# Mutating a nanobody against an Agrococcus TfoX domain protein

The starting design is a nanobody that sits across residues 23 to 27 of its target, a TfoX N-terminal domain-containing protein from Agrococcus. All structures and binding effects here are computed; nothing is measured experimentally.

Target: MPNRPETLERILAALDPLPIRLQSMFGEHALYCDDRIFAFVCDDTLLLKLVPEAAELTEPLARGEAYPGSKPYGIVEVDRLGDVDWLHETVQTIAATQVPKPRKPSAARSAKPGR

Starting design: QVQLVESGGGLVQPGGSLRLSCAASGFASSGLIIQSMGWFRQAPGQGLEAVAAIDIEGDMIYYADSVKGRFTISRDNSKNTLYLQMNSLRAEDTAVYYCAAEASSRGNPIELRYYWGQGTLVTVSS

In silico complex, binder last:
Amino acid sequence: MPNRPETLERILAALDPLPIRLQSMFGEHALYCDDRIFAFVCDDTLLLKLVPEAAELTEPLARGEAYPGSKPYGIVEVDRLGDVDWLHETVQTIAATQVPKPRKPSAARSAKPGR
Amino acid sequence: QVQLVESGGGLVQPGGSLRLSCAASGFASSGLIIQSMGWFRQAPGQGLEAVAAIDIEGDMIYYADSVKGRFTISRDNSKNTLYLQMNSLRAEDTAVYYCAAEASSRGNPIELRYYWGQGTLVTVSS
Repeated sequence: MPNRPETLERILAALDPLPIRLQSMFGEHALYCDDRIFAFVCDDTLLLKLVPEAAELTEPLARGEAYPGSKPYGIVEVDRLGDVDWLHETVQTIAATQVPKPRKPSAARSAKPGR
Repeated sequence: QVQLVESGGGLVQPGGSLRLSCAASGFASSGLIIQSMGWFRQAPGQGLEAVAAIDIEGDMIYYADSVKGRFTISRDNSKNTLYLQMNSLRAEDTAVYYCAAEASSRGNPIELRYYWGQGTLVTVSS
């Protein structure tokens, strides 16, 4: 089911002031820090990518799938969103291992007829 | 205004291939940022089925079980165009195929709006 706006607002507030960008696909979301993907939000659940560099930080998290048959992700329970120092360190550690994603396609190209 | 225009539908024999295209326009001028695009289909007497979807960054991709391994969704970011390559077509793939876009306004990435094309007919028949 689509993520509720309240859930996304809570997650974004907990991540402030990190440079976070949301990307949606029909109600599910990917999260980027400095244009580097670190998590998904599916069914109102924050799911962190599991990387060796953050293994100690993510070790206490329960594991879950983003969809049936996917690789495991670390589930961030709502009460852990209040652990701001842990959350920010963990997010930045994960993001630092990822290749930055190019910015979305230029709006100028989509606005220009036939070019 | 916002427009999605499908093309590439037609009549094809079982086992054949088709490539659908969807051209998106007017989103930026309407203050909208496309977040994802997808293909949906409706066979006669059936409800609407999600076939495949992809987010604008390419990090999330969905396929219905009935089309996995046969259909490929892709985007050309430079042309703001969505594609569906349909291989190994079967009679049950006969449907009207709709392009859809999920978009948000600038500065409000949480509030999502949905836009639909007019549809393109795919008929798989001997």

Numbering is sequential along each chain. All three binder CDR loops and a framework residue gather around target F26. CDR2 also reaches target Y32 and K101, while CDR3 meets the helix bearing target P5 and L8. Every mutation is made in the binder, on the best design so far, called the working design.

## Design 1

Problem: Assume Q35->Y and E102->S are introduced. Is binding predicted to drop?

Solution: Yes, it is predicted to drop. Binder Q35 originally hydrogen-bonds to target Q23, and binder E102 to target S24 and the backbone of F26 and G27. The mutant cannot be placed reliably, and neither mutation can be blamed alone.

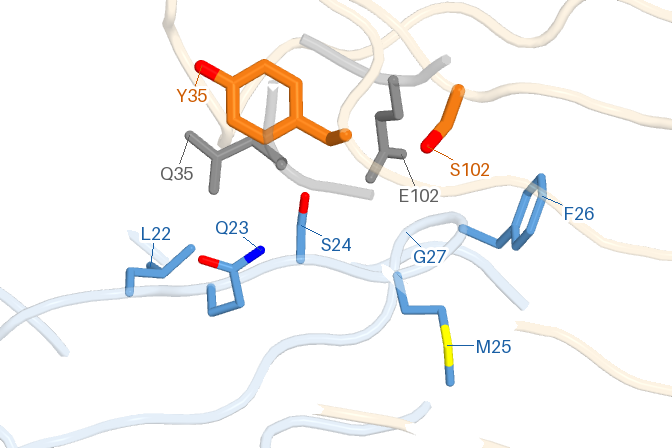
Q35->Y and E102->S beside target L22 to G27, with old side chains gray, new ones orange and target residues blue. These views use one predicted model apiece and draw its polar contacts as dashes; the text follows the consensus of the predictions, so the two can differ.

## Design 2

Problem: True or false: E57->I changes predicted binding very little.

Solution: False; predicted binding improves. In CDR2, glutamate forms a salt bridge with target R21 and a backbone hydrogen bond to K101. Isoleucine gives up both, keeps packing against target Q23 and K101, and adds R103, which binder I33 now meets too. A nonpolar group may suit the carbon stretches of these long side chains. This becomes the working design.

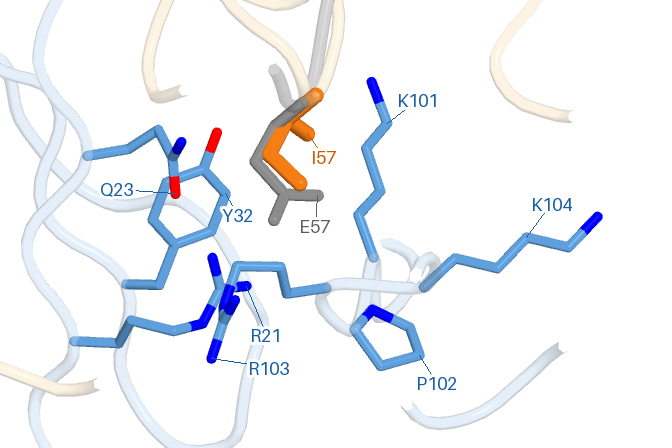
E57->I with target R21, Q23, K101 and R103.

## Design 3

Problem: Say plainly whether I34->L is predicted to help or harm binding.

Solution: It is predicted to help, and is carried forward. This CDR1 isoleucine has no lasting target contact, and leucine only grazes target Q23. Binder S36 even loses its hydrogen bond to the target F26 backbone, so the contacts leave the gain unexplained.

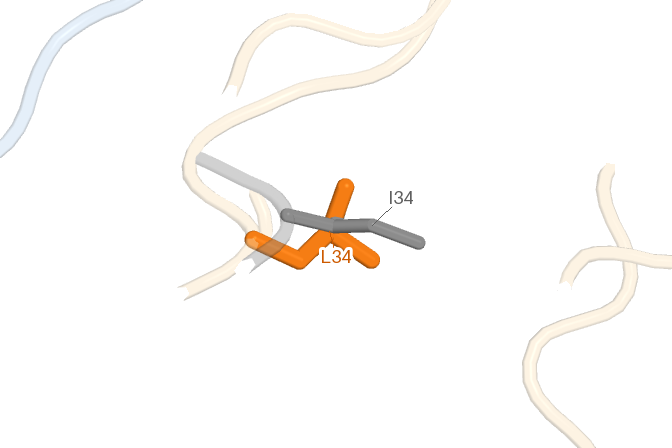
I34->L, with no target residue near enough to draw.

## Design 4

Problem: Suppose I57->E is introduced. Does predicted binding fall?

Solution: Yes, predicted binding falls. Glutamate regains the salt bridge with target R21 but loses isoleucine's packing on K101 and R103. As in design 2, packing appears to be worth more here than a charge pair. Binder I57 stays.

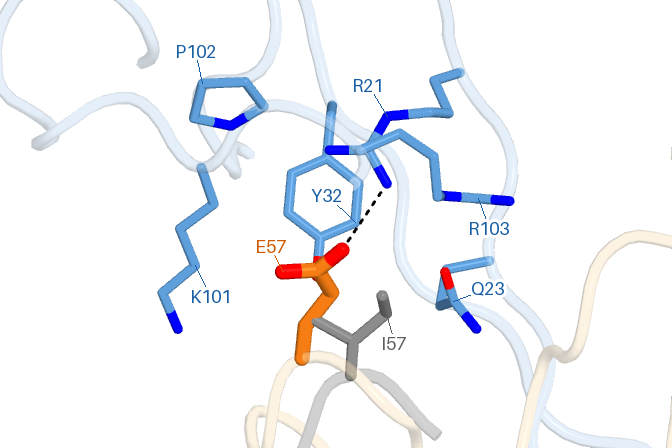
I57->E with target R21, Q23, Y32, K101 and R103.

## Design 5

Problem: True or false: S36->Y with I57->T leaves predicted binding nearly unchanged.

Solution: False; predicted binding deteriorates sharply. Binder S36 lies against target M25 and F26, and binder I57 against target Q23, Y32, K101 and R103. No trustworthy arrangement emerges for the mutant. Tyrosine may crowd the space that serine fills, but its effect cannot be separated from threonine's.

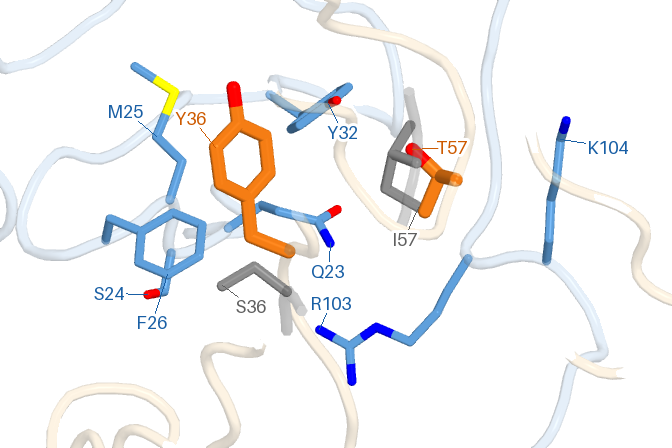
S36->Y and I57->T with target Q23, M25, F26, Y32 and R103.

## Design 6

Problem: Is Y114->W expected to help or harm binding?

Solution: It is expected to harm binding. Both rings rest on target F26 from this CDR3 position, so the contacts offer no clear reason.

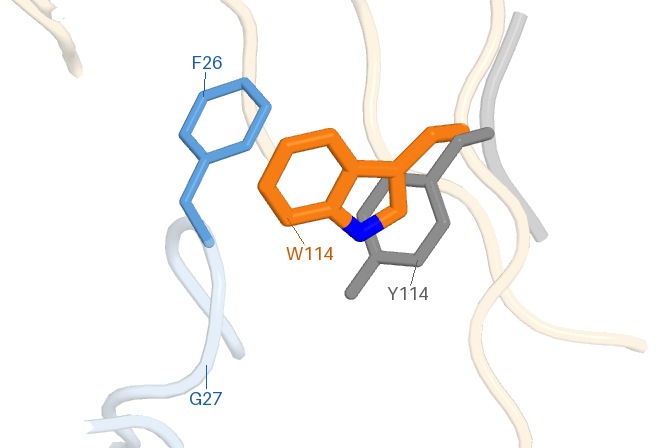
Y114->W with target F26 and G27.

## Design 7

Problem: Assume Q35->D is made. Is binding predicted to weaken?

Solution: Yes, it is predicted to weaken. Aspartate keeps both hydrogen bonds to target Q23 but loses glutamine's bond to the target S24 backbone. The shorter, charged side chain probably cannot bridge from CDR1 to both strand residues.

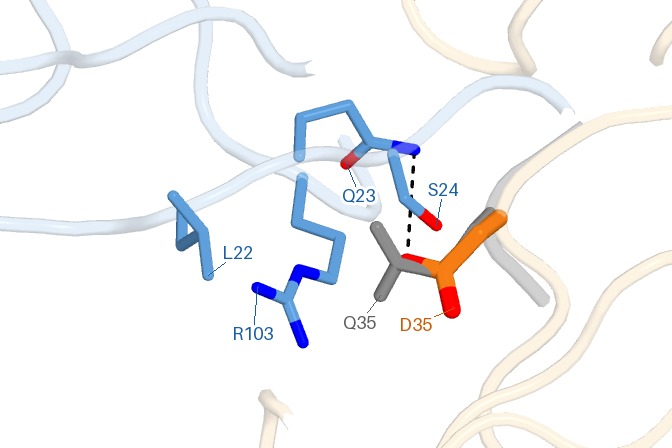
Q35->D with target L22, Q23, S24 and R103.

## Design 8

Problem: True or false: compared with the working design, D59->K barely alters predicted binding.

Solution: False; predicted binding is far worse. This CDR2 aspartate hydrogen-bonds to target Y32, packs against I37 and forms a salt bridge with K101. Lysine merely brushes target Y32, and binder I57 loses contact with target K101. Replacing an attractive charge pair with two positive charges is the likely cause.

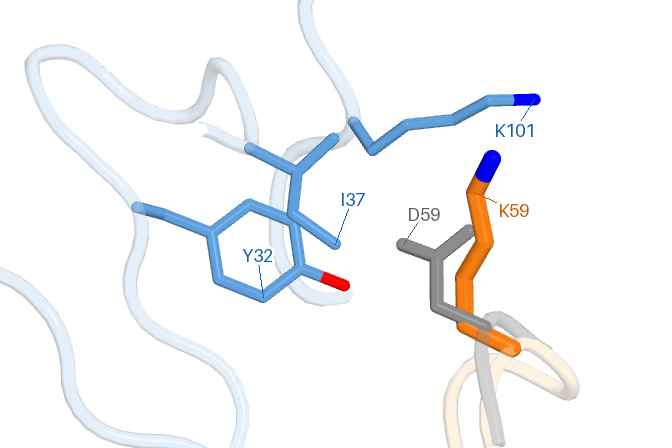
D59->K with target Y32, I37 and K101.

## Design 9

Problem: State whether I54->M with S105->P helps or harms predicted binding.

Solution: The pair helps predicted binding, and both join the working design. Binder position 54, in CDR2, only skims target M25 before and after, while position 105, in CDR3, has no stable contact either way. Elsewhere, binder Q35 gains packing on target S24, and binder S36 recovers its hydrogen bond to the target F26 backbone. The effect may be indirect, through loop shape, and neither mutation can take sole credit.

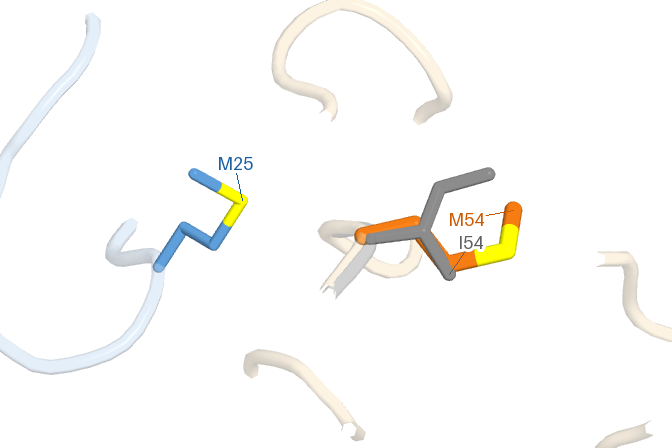
I54->M with target M25.

## Design 10

Problem: Suppose I57->Q and M60->Y are introduced together. Is binding expected to decline?

Solution: Yes, it is expected to decline. Glutamine trades isoleucine's packing for glancing contact with target P102, R103 and K104. Binder M60 nestles among target Q23, S24, M25, H29, A30 and F40, whereas tyrosine keeps only M25 and F40. Binder D59 also loses packing on target Y32 and I37. Either CDR2 mutation could be responsible.

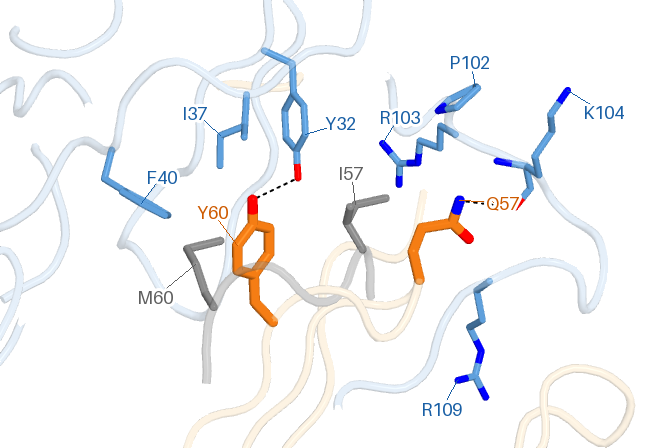
I57->Q and M60->Y with target Y32, I37, F40, P102, R103 and K104.

## Design 11

Problem: True or false: D55->T makes little difference to computed binding.

Solution: False; computed binding deteriorates greatly. Threonine keeps aspartate's contact with target Q23 and adds M25. However, binder I57 loses target Q23 and Y32, and binder S36 switches its hydrogen bond from the backbone of target F26 to that of S24. Aspartate may hold CDR2 in a shape that serves its neighbours.

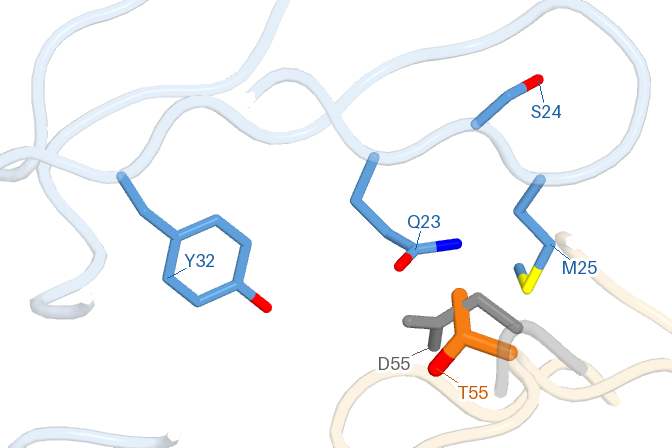
D55->T with target Q23, S24, M25 and Y32.

## Design 12

Problem: Say plainly whether A53->R with Y62->A helps or harms predicted binding.

Solution: Neither, really; predicted binding is about level, and the working design stands. In CDR2, arginine lies against target M25 and F26 as alanine does, and binder position 62 remains at the fringe of target M25. Both positions may be tolerant, or the effects may cancel.

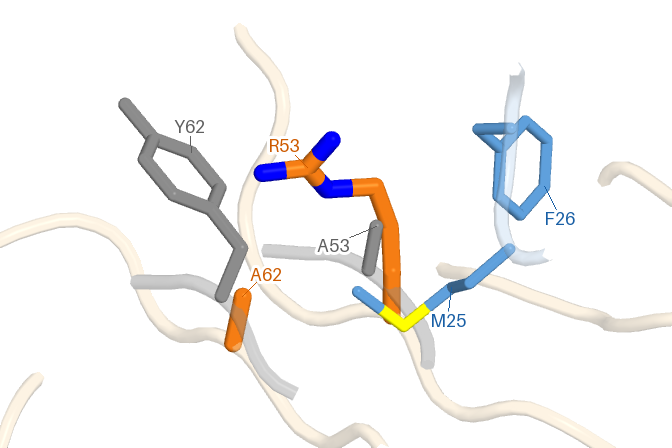
A53->R and Y62->A with target M25 and F26.

## Design 13

Problem: Assume I110->Y is introduced. Is binding predicted to drop?

Solution: Yes, it is predicted to drop. This CDR3 isoleucine fits against target P5, L8, E9 and L12 on the helix. Tyrosine reaches target L22 but loses P5 and L12, and binder L112 loses target S24. A flat ring seems to match this surface less well than a branched aliphatic group.

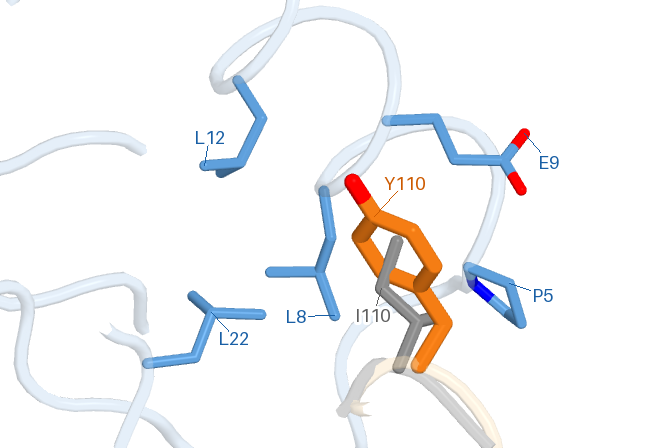
I110->Y with target P5, L8, E9, L12 and L22.

## Design 14

Problem: True or false: I110->G hardly changes modelled binding.

Solution: False; modelled binding is much weaker. Glycine has no side chain and keeps none of isoleucine's helix contacts, which probably explains why it costs more than tyrosine. Binder R75 also comes near the like-charged target R109.

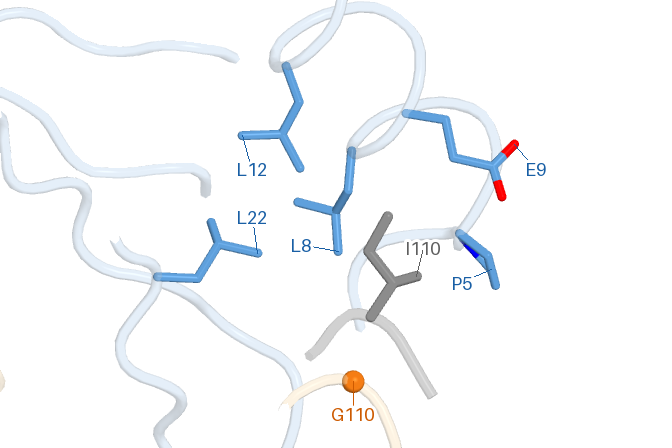
I110->G with target P5, L8, E9, L12 and L22.

## Design 15

Problem: Does I33->S help or harm predicted binding?

Solution: Neither; predicted binding stays about the same, so binder I33 is kept. In CDR1, isoleucine packs against target R103, while serine hydrogen-bonds to it. Arginine offers both a carbon chain and a polar tip, so one interaction plausibly replaces the other.

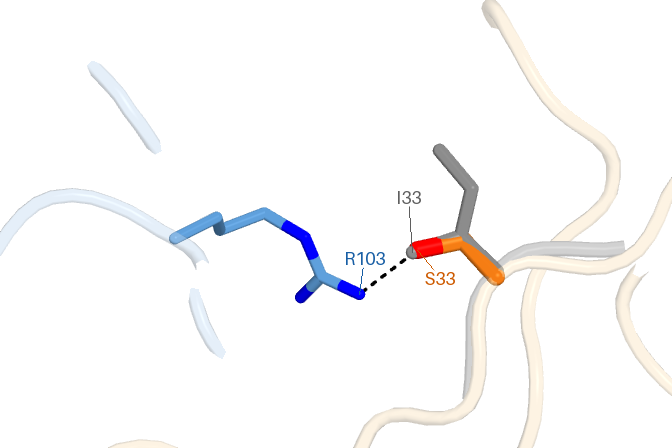
I33->S with target R103.

## Design 16

Problem: Suppose M60->I is made. Does predicted binding fall?

Solution: Yes, predicted binding falls. Isoleucine keeps target M25 and F40 and adds I37, but loses Q23, S24, H29 and A30. Binder I57 also loses target Q23 and Y32. Methionine's flexible, unbranched chain seems to reach where neither isoleucine nor tyrosine can.

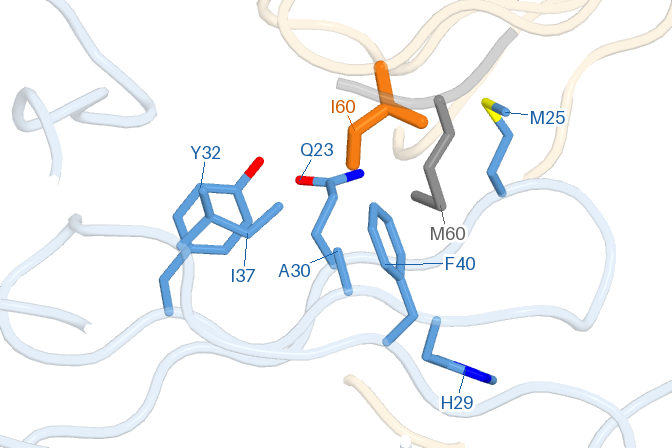
M60->I with target Q23, M25, H29, A30, I37 and F40.

## What this target wants

The best overall is design 9, which carries I34->L, I54->M, E57->I and S105->P. It has a confidently modelled interface and is predicted to bind far better than the start.

Final design: QVQLVESGGGLVQPGGSLRLSCAASGFASSGLILQSMGWFRQAPGQGLEAVAAMDIIGDMIYYADSVKGRFTISRDNSKNTLYLQMNSLRAEDTAVYYCAAEASPRGNPIELRYYWGQGTLVTVSS

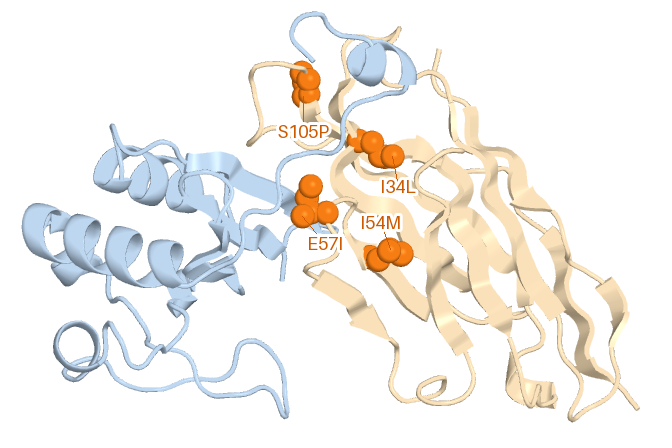
The whole final complex, with the target pale blue, the binder pale orange and side chains that differ from the start as orange spheres.

The predictions favor nonpolar binder side chains of particular shapes: isoleucine at 57 against target K101 and R103, methionine at 60 among the target's strands, and isoleucine at 110 on its helix. They also favor glutamine at binder position 35 for hydrogen bonds to target Q23 and S24, aspartate at 59 opposite target K101, and aspartate at 55. Around target F26 they prefer tyrosine to tryptophan at binder position 114; binder S36 and E102 also look worth keeping, though neither is tested alone. Binder L34 and the M54 and P105 pair are favored despite little direct contact.

The single changes the predictions penalize most are lysine at binder position 59, threonine at 55 and glycine at 110. They also argue against glutamate at 57, despite its salt bridge, and against aspartate at 35, isoleucine at 60 and tyrosine at 110.